# Designing a minibinder against a RelE/ParE family toxin

A tryptophan, the largest of the amino acids, projects from a helix of the target, a type II toxin-antitoxin system RelE/ParE family toxin from Actinomycetota. The binder was a 65-residue minibinder. All structures here were computed, and every gain or loss is an estimate rather than a measurement.

Target sequence: MTYSIELTPGARRALTHDLPEAIAVACWNFISGDLAEHPYRVGSSLRDEHLGRYAARRGEFRIIYEIHDQVVVVRVVSIRHRRDVYRPR

Starting binder: QRQPYISRRDLREIIEEALQSPDPEASARELAREAGYNRVNIDFALLMLDRYMRRRRRRRRRRRR

Co-folded model of the target and the binder:
Amino acid sequence: MTYSIELTPGARRALTHDLPEAIAVACWNFISGDLAEHPYRVGSSLRDEHLGRYAARRGEFRIIYEIHDQVVVVRVVSIRHRRDVYRPR
Amino acid sequence: QRQPYISRRDLREIIEEALQSPDPEASARELAREAGYNRVNIDFALLMLDRYMRRRRRRRRRRRR
């Protein structure tokens, strides 16, 4: 079953302004493909202040999203571009 | 069907052709539909078209003070 995709204003801004074009296209392909088809599988649930949200990482972007099963929608909350440089403790 | 995947090259070609039309948004929608994009990918193509059109307007309207 494929979920419909909703983008917050921040996620939309990331795709149209903040992300380099190559990354924005790659990000959209993930969102409209694997994320829309397997939202519980492709990411992990978040805790605490982000309870009820999920995060997924692919290459050069990280997506925070919500899953709304009653209306069959995945809402993309934020998209961040950063290469995984070095993990601090 | 290969429709969830958008090729950067194909998308760029669609946008470049659409930008030569007197109505770029209508042209991009039709070109994307003809290329087999589903509805959500057509919407994304329009978002990317807007990205290019902003550059054009910024350059055309720039003036010094």

That tryptophan, target Trp28, met Val40, Asn41 and Phe44 of the binder's helix 3. Further along, this helix reached target Leu15, Thr16 and Glu21. The binder's N-terminal loop lay against target Asn29, and its helix 1 against Glu21, Ala22 and Val25. Each trial mutated the best binder so far, called the parent sequence.

## Helix 3 and the Trp28 face

Trial 1 made I6M+F44Y. The backbone of binder Ile6 had hydrogen-bonded to target Asn29, while Phe44 lay against target Val25 and Trp28. Predicted binding was greatly reduced, and the binder could not be placed reliably. A hydroxyl may be costly on so nonpolar a patch, but the methionine could also have been responsible.

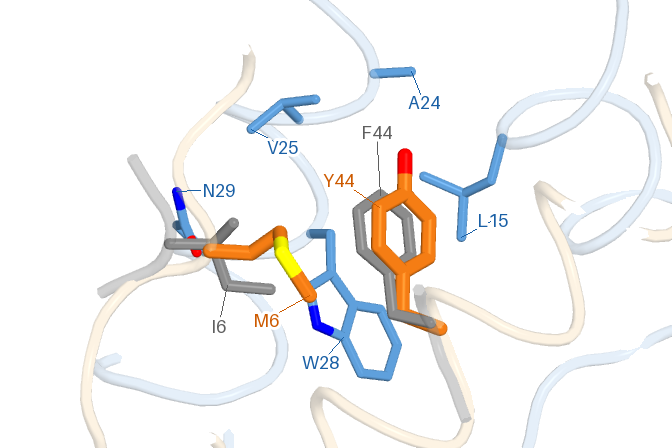
I6M+F44Y near target Val25, Trp28 and Asn29, with old side chains in gray, new ones in orange and target residues in blue. Throughout, dashed lines are the polar contacts of just the one model drawn; the text counts only contacts that most of the models share.

Trial 2 paired F44Y+L47Y, also replacing the helix 3 leucine that rested on target Arg12 and Thr16. The modelled interface deteriorated severely. No dependable arrangement emerged, and either tyrosine might have crowded the contact.

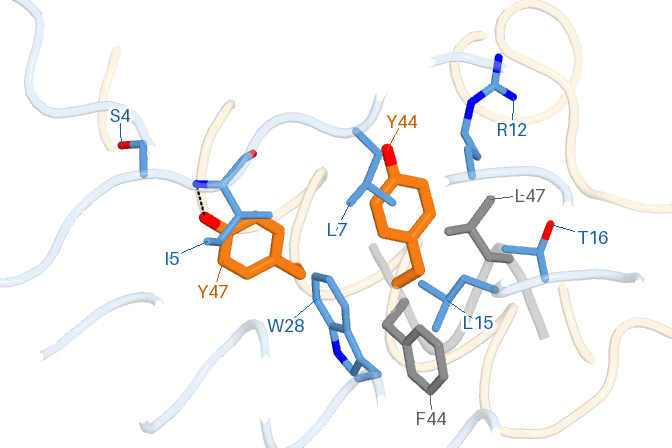
F44Y+L47Y beside target Arg12, Leu15, Thr16 and Trp28.

In trial 3, M48R replaced a helix 3 methionine that only grazed target Leu15 and Glu21. It was predicted to be strongly deleterious. The binder's position became uncertain, which suggests that even a lightly used position may be unable to accommodate a long, charged side chain.

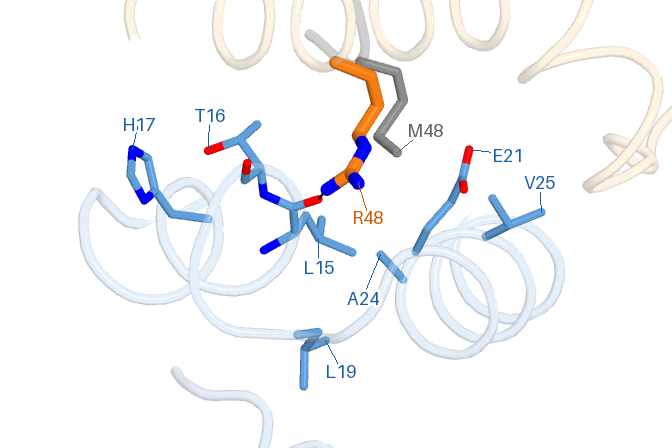
M48R among target Leu15, Glu21 and Ala24.

Trial 4 introduced Y5L+N41V. Binder Tyr5 had leaned on target Asn29, and Asn41 had hydrogen-bonded to Trp28. The modelled interaction got much weaker, with no trustworthy complex to inspect. Valine's side chain cannot form that hydrogen bond, though its effect was not separated from the loss of the tyrosine.

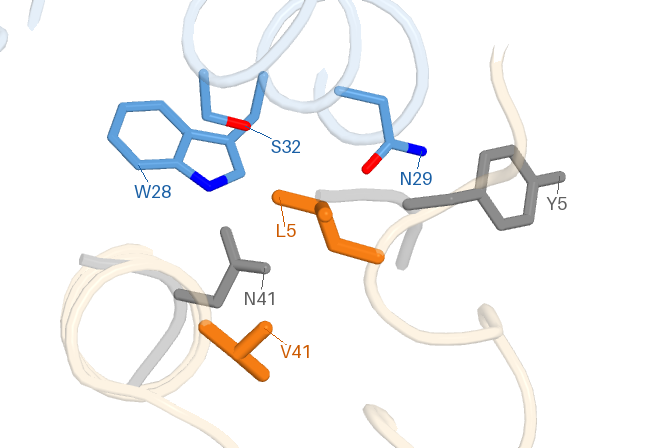
Y5L+N41V near target Trp28, Asn29 and Ser32.

Trial 5 changed the same hydrogen-bonding asparagine alone, with N41S. Predicted binding was reduced. The serine only brushed target Trp28, so polarity was apparently insufficient without the reach of asparagine.

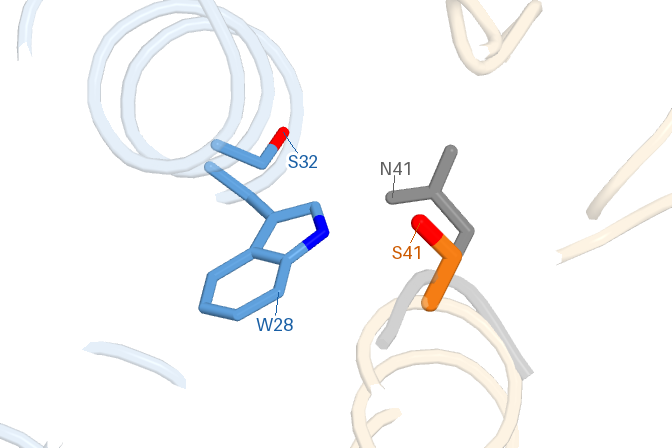
N41S next to target Trp28 and Ser32.

Trial 6, F44L+Y52I, altered the ring against target Val25 and Trp28, and the helix 3 tyrosine that touched and hydrogen-bonded to target Glu21. The pair was predicted to be highly deleterious and left the binding mode unresolved. Lost aromatic surface or the lost hydroxyl could account for this. The starting design remained the parent sequence.

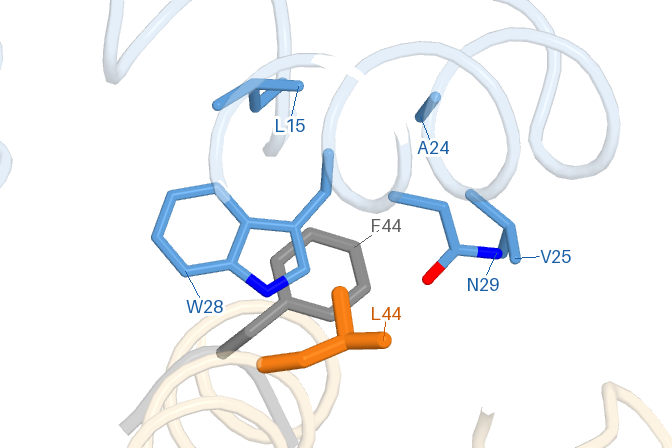
F44L near target Ala24, Val25 and Trp28.

## The N-terminal loop, helix 1 and the surroundings of Glu21

Trial 7 combined I6V+R8L. Binder Ile6 had supplied the backbone bond to target Asn29, and Arg8, in helix 1, had lain across target Ala22 and Val25. The modelled interface improved greatly, and both mutations entered the parent sequence.

Val6 kept the backbone bond and touched target Val25, while Leu8 met Glu21 and Ala22. Elsewhere, binder Gln3, Arg12 and Leu47 gained contact with target Gly33, Glu21 and Leu15, respectively. Leucine plausibly suited this largely nonpolar patch better than a charged arginine, but neither mutation was tested alone.

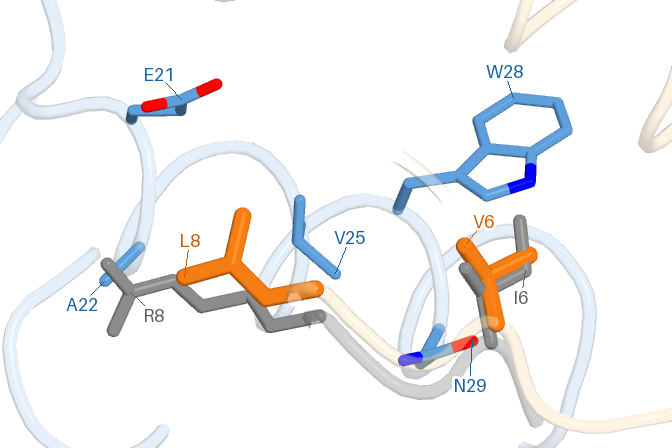
I6V+R8L along target Glu21, Ala22, Val25 and Asn29.

Trial 8 applied M48R to the new parent sequence, in which the methionine rested against target Ala24. Predicted binding fell steeply. Arg48 did form a salt bridge with target Glu21 and hydrogen bonds to the Leu15 and Thr16 backbone. However, binder Arg51 lost its own bond to Leu15, Leu47 left that residue too, and Gln3 left target Gly33. The new arginine may have competed with its neighbors, so attractive new bonds need not add up to a better interface.

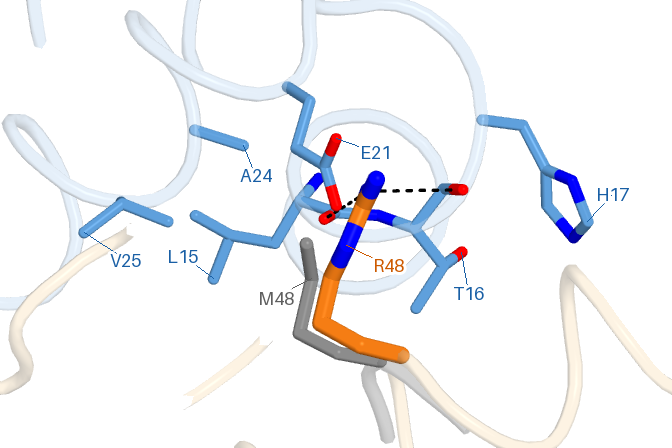
M48R near target Leu15, Thr16, Glu21 and Ala24.

Trial 9 made P4N+S7G in the binder's N-terminal loop. Pro4 had skimmed target Asn29, and Ser7 had no lasting partner. The modelled interaction got weaker. Asn4 only brushed target Asn29 and Ser32, Gly7 stayed out of contact, and binder Gln3 and Arg51 lost their packing against target Gly33 and Glu21. Both mutations could have loosened the loop.

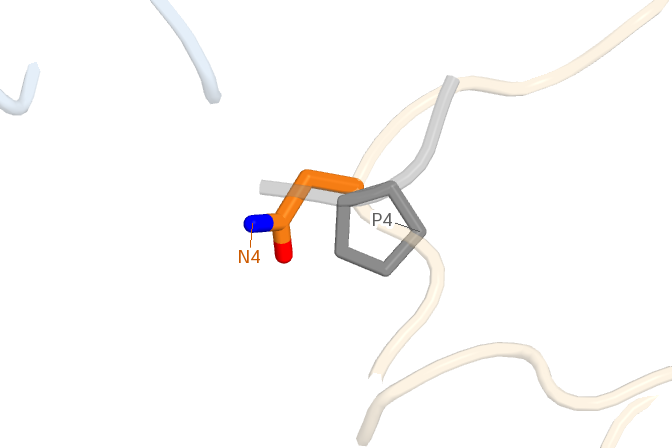
P4N, with no target residue close enough to be drawn.

Trial 10 isolated P4N at that marginal Asn29 contact. It was predicted to be deleterious. The asparagine still only skimmed the target, and the same Gln3 and Arg51 contacts disappeared. Proline restricts its backbone, so it probably helped by shaping the loop.

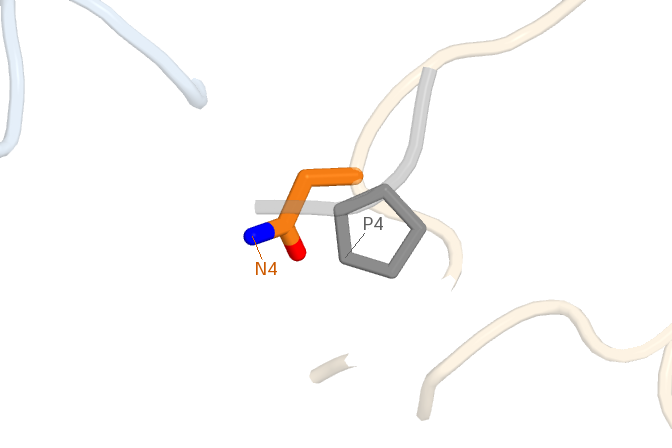
P4N on its own, with no target residue near enough to appear.

## The helices facing Val25

Trial 11 introduced R29E+F44R. Binder Arg29, in helix 2, had no regular target contact, whereas Phe44 covered target Val25 and Trp28. The modelled interface deteriorated drastically, and no reliable placement was found. A charge on that nonpolar patch is the likelier cause, although the helix 2 mutation may have contributed.

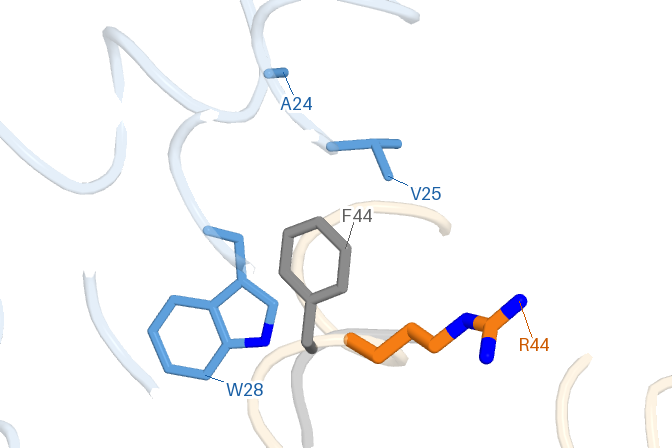
F44R facing target Ala24, Val25 and Trp28.

In trial 12, L8K+L47E replaced the leucine against target Glu21 and Ala22 and the one against target Arg12, Leu15 and Thr16. Predicted binding was sharply reduced, leaving the complex ill defined. Each new charge had an opposite charge nearby, but that apparently did not repay the loss of hydrophobic packing.

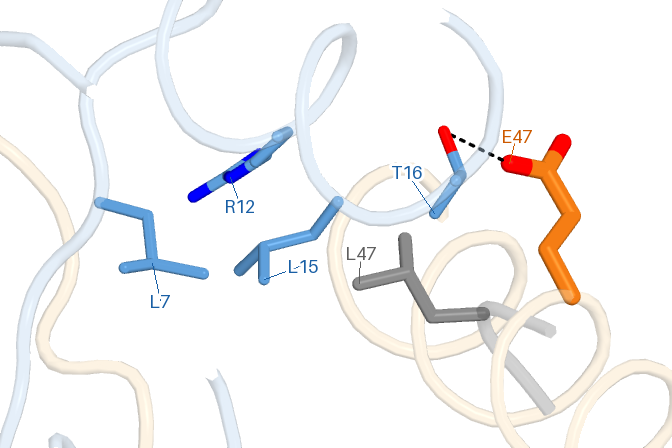
L47E near target Leu7, Arg12, Leu15 and Thr16.

Trial 13, N41A+F44K, changed both the binder's hydrogen-bonding partner for target Trp28 and the ring lying against Val25 and Trp28. The modelled interaction became far weaker. The binder had no convincing position, plausibly because neither replacement could reproduce the original contacts.

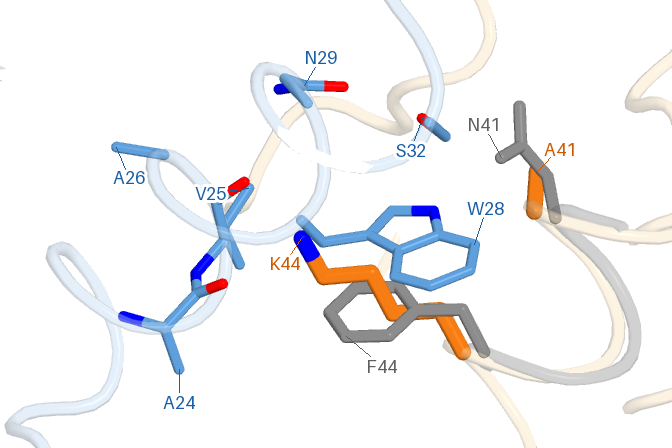
N41A+F44K laid onto the earlier design's pose, near target Val25, Trp28 and Asn29.

Trial 14 took F44K alone, replacing only that ring. This was predicted to be strongly deleterious and again gave no reliable complex. The lysine was therefore sufficient for a large loss. Together with the tyrosine, leucine and arginine variants, it suggested a need for a flat, wholly nonpolar side chain.

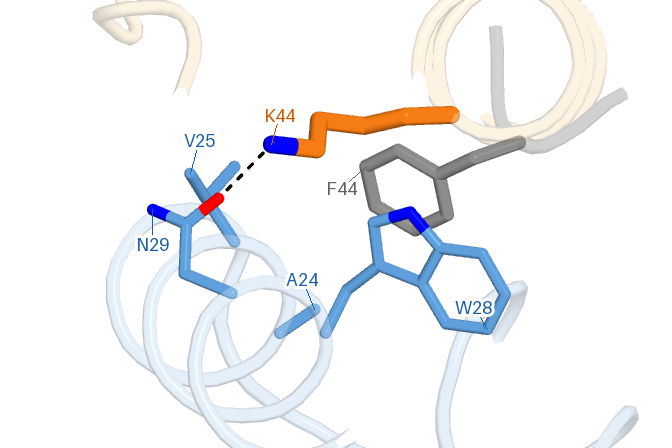
F44K opposite target Ala24, Val25 and Trp28.

Trial 15 made R2Q+L11H. Binder Arg2, in the N-terminal loop, had grazed target Glu37, and Leu11, in helix 1, had grazed Val25. Predicted binding dropped heavily. Gln2 had no stable partner, and His11 only brushed target Glu21 and Val25. Binder Arg12 and Arg51 lost packing against Glu21, and Leu47 against Leu15, although Arg51 gained a bond to the target's Thr16 backbone. The histidine may have disturbed the seating of helix 1, or the lost charge may have mattered.

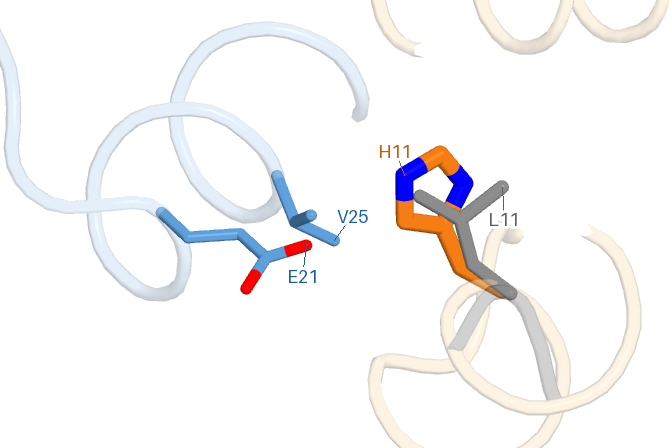
L11H near target Glu21 and Val25.

## The binder's loops and the Thr16 edge

Trial 16 tested N38T in the loop before helix 3, where the asparagine had no persistent target contact. The mutation was predicted to be beneficial and joined the parent sequence.

Thr38 also stayed clear of the target. Binder Arg2 took over the contact with target Gly33 from Gln3, which formed a backbone-to-backbone hydrogen bond with target Ser32. Leu8 gained target Val25 as Val6 lost it, and Leu47 left Leu15. No direct contact explains the gain, which may reflect a subtle repositioning of the binder.

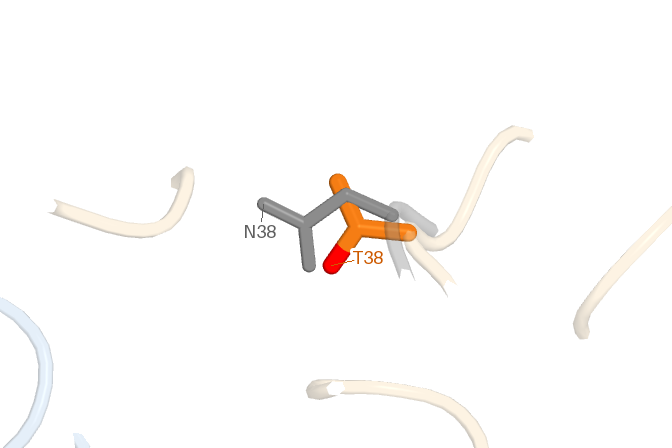
N38T, with no target residue within drawing range.

Trial 17 combined V6S+L47F. Binder Val6 had held the backbone bond to target Asn29, and Leu47 had rested on target Thr16. The modelled interface became much worse, and the binder's placement was unreliable. Serine could still offer the backbone bond, so lost nonpolar surface or the bulkier ring seemed more likely causes.

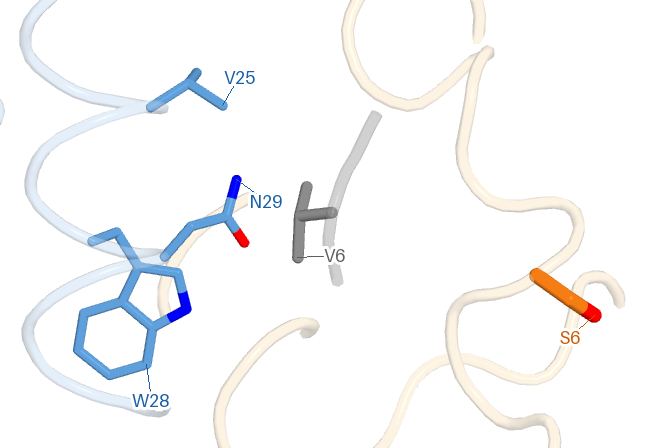
V6S laid onto the earlier design's pose, beside target Val25, Trp28 and Asn29.

Trial 18 separated out L47F at that Thr16 contact. Predicted binding was greatly reduced. The ring touched target Arg12 and Thr16, and binder Arg51 gained a bond to the Thr16 backbone. However, Arg51 lost its packing against Glu21, and the binder's N-terminal contacts with target Ser32 and Gly33 were lost. A larger side chain may have levered the binder out of position.

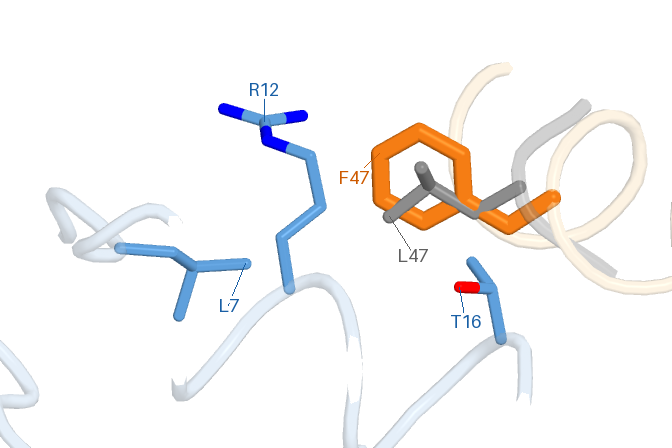
L47F against target Leu7, Arg12 and Thr16.

Trial 19 made Y5M+V6D in the loop residues that met target Asn29 through packing and a backbone bond. The modelled interaction weakened severely, with no credible complex. Removing the ring or placing a charge near target Val25 could each have been responsible.

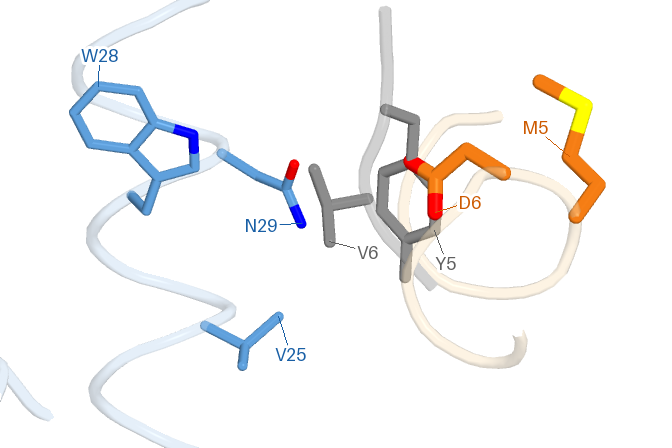
Y5M+V6D laid onto the earlier design's pose, near target Val25, Trp28 and Asn29.

## What this target wants from a binder

The best design carried I6V+R8L+N38T. Its predicted binding was far better than that of the starting design, and its interface was modelled with confidence.

Final binder: QRQPYVSLRDLREIIEEALQSPDPEASARELAREAGYTRVNIDFALLMLDRYMRRRRRRRRRRRR

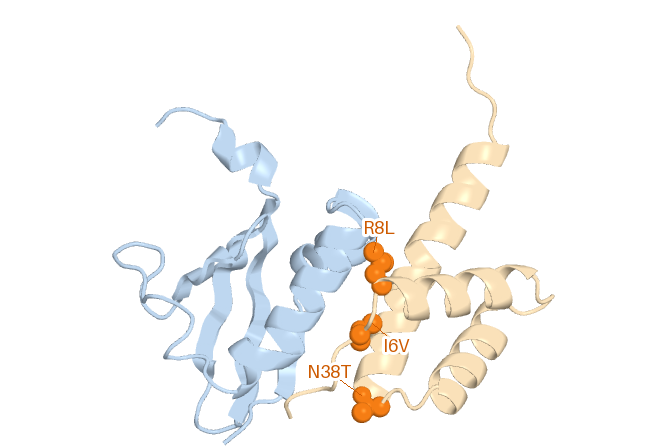
The final complex, with the target in pale blue, the binder in pale orange and the side chains that differ from the start as orange spheres.

The predictions favored nonpolar cover over target Ala22, Ala24, Val25 and Trp28. Binder Phe44 and Val40 provided it at the tryptophan, beside an Asn41 long enough to hydrogen-bond. Met48 covered Ala24, and Leu8, introduced together with Val6, covered Ala22 and Val25. Against target Thr16, leucine at position 47 was preferred to a larger ring.

Polar contacts surrounded this center. Target Glu21 formed a salt bridge with binder Arg12 and a hydrogen bond with Tyr52, while binder Arg51 bonded to the target backbone at Leu15 and Leu19. In the N-terminal loop, Tyr5 and the Val6 backbone met target Asn29, Gln3 paired with Ser32, and Arg2 formed salt bridges with Asp34 and Glu37. Binder Pro4 and Thr38 were favored despite little or no direct contact.

The clearest things to avoid, each tested alone, were lysine at binder position 44, arginine at 48, phenylalanine at 47, serine at 41 and asparagine at 4. More broadly, the predictions favored snug hydrophobic side chains in the center over added charge, even where an opposite charge lay within reach.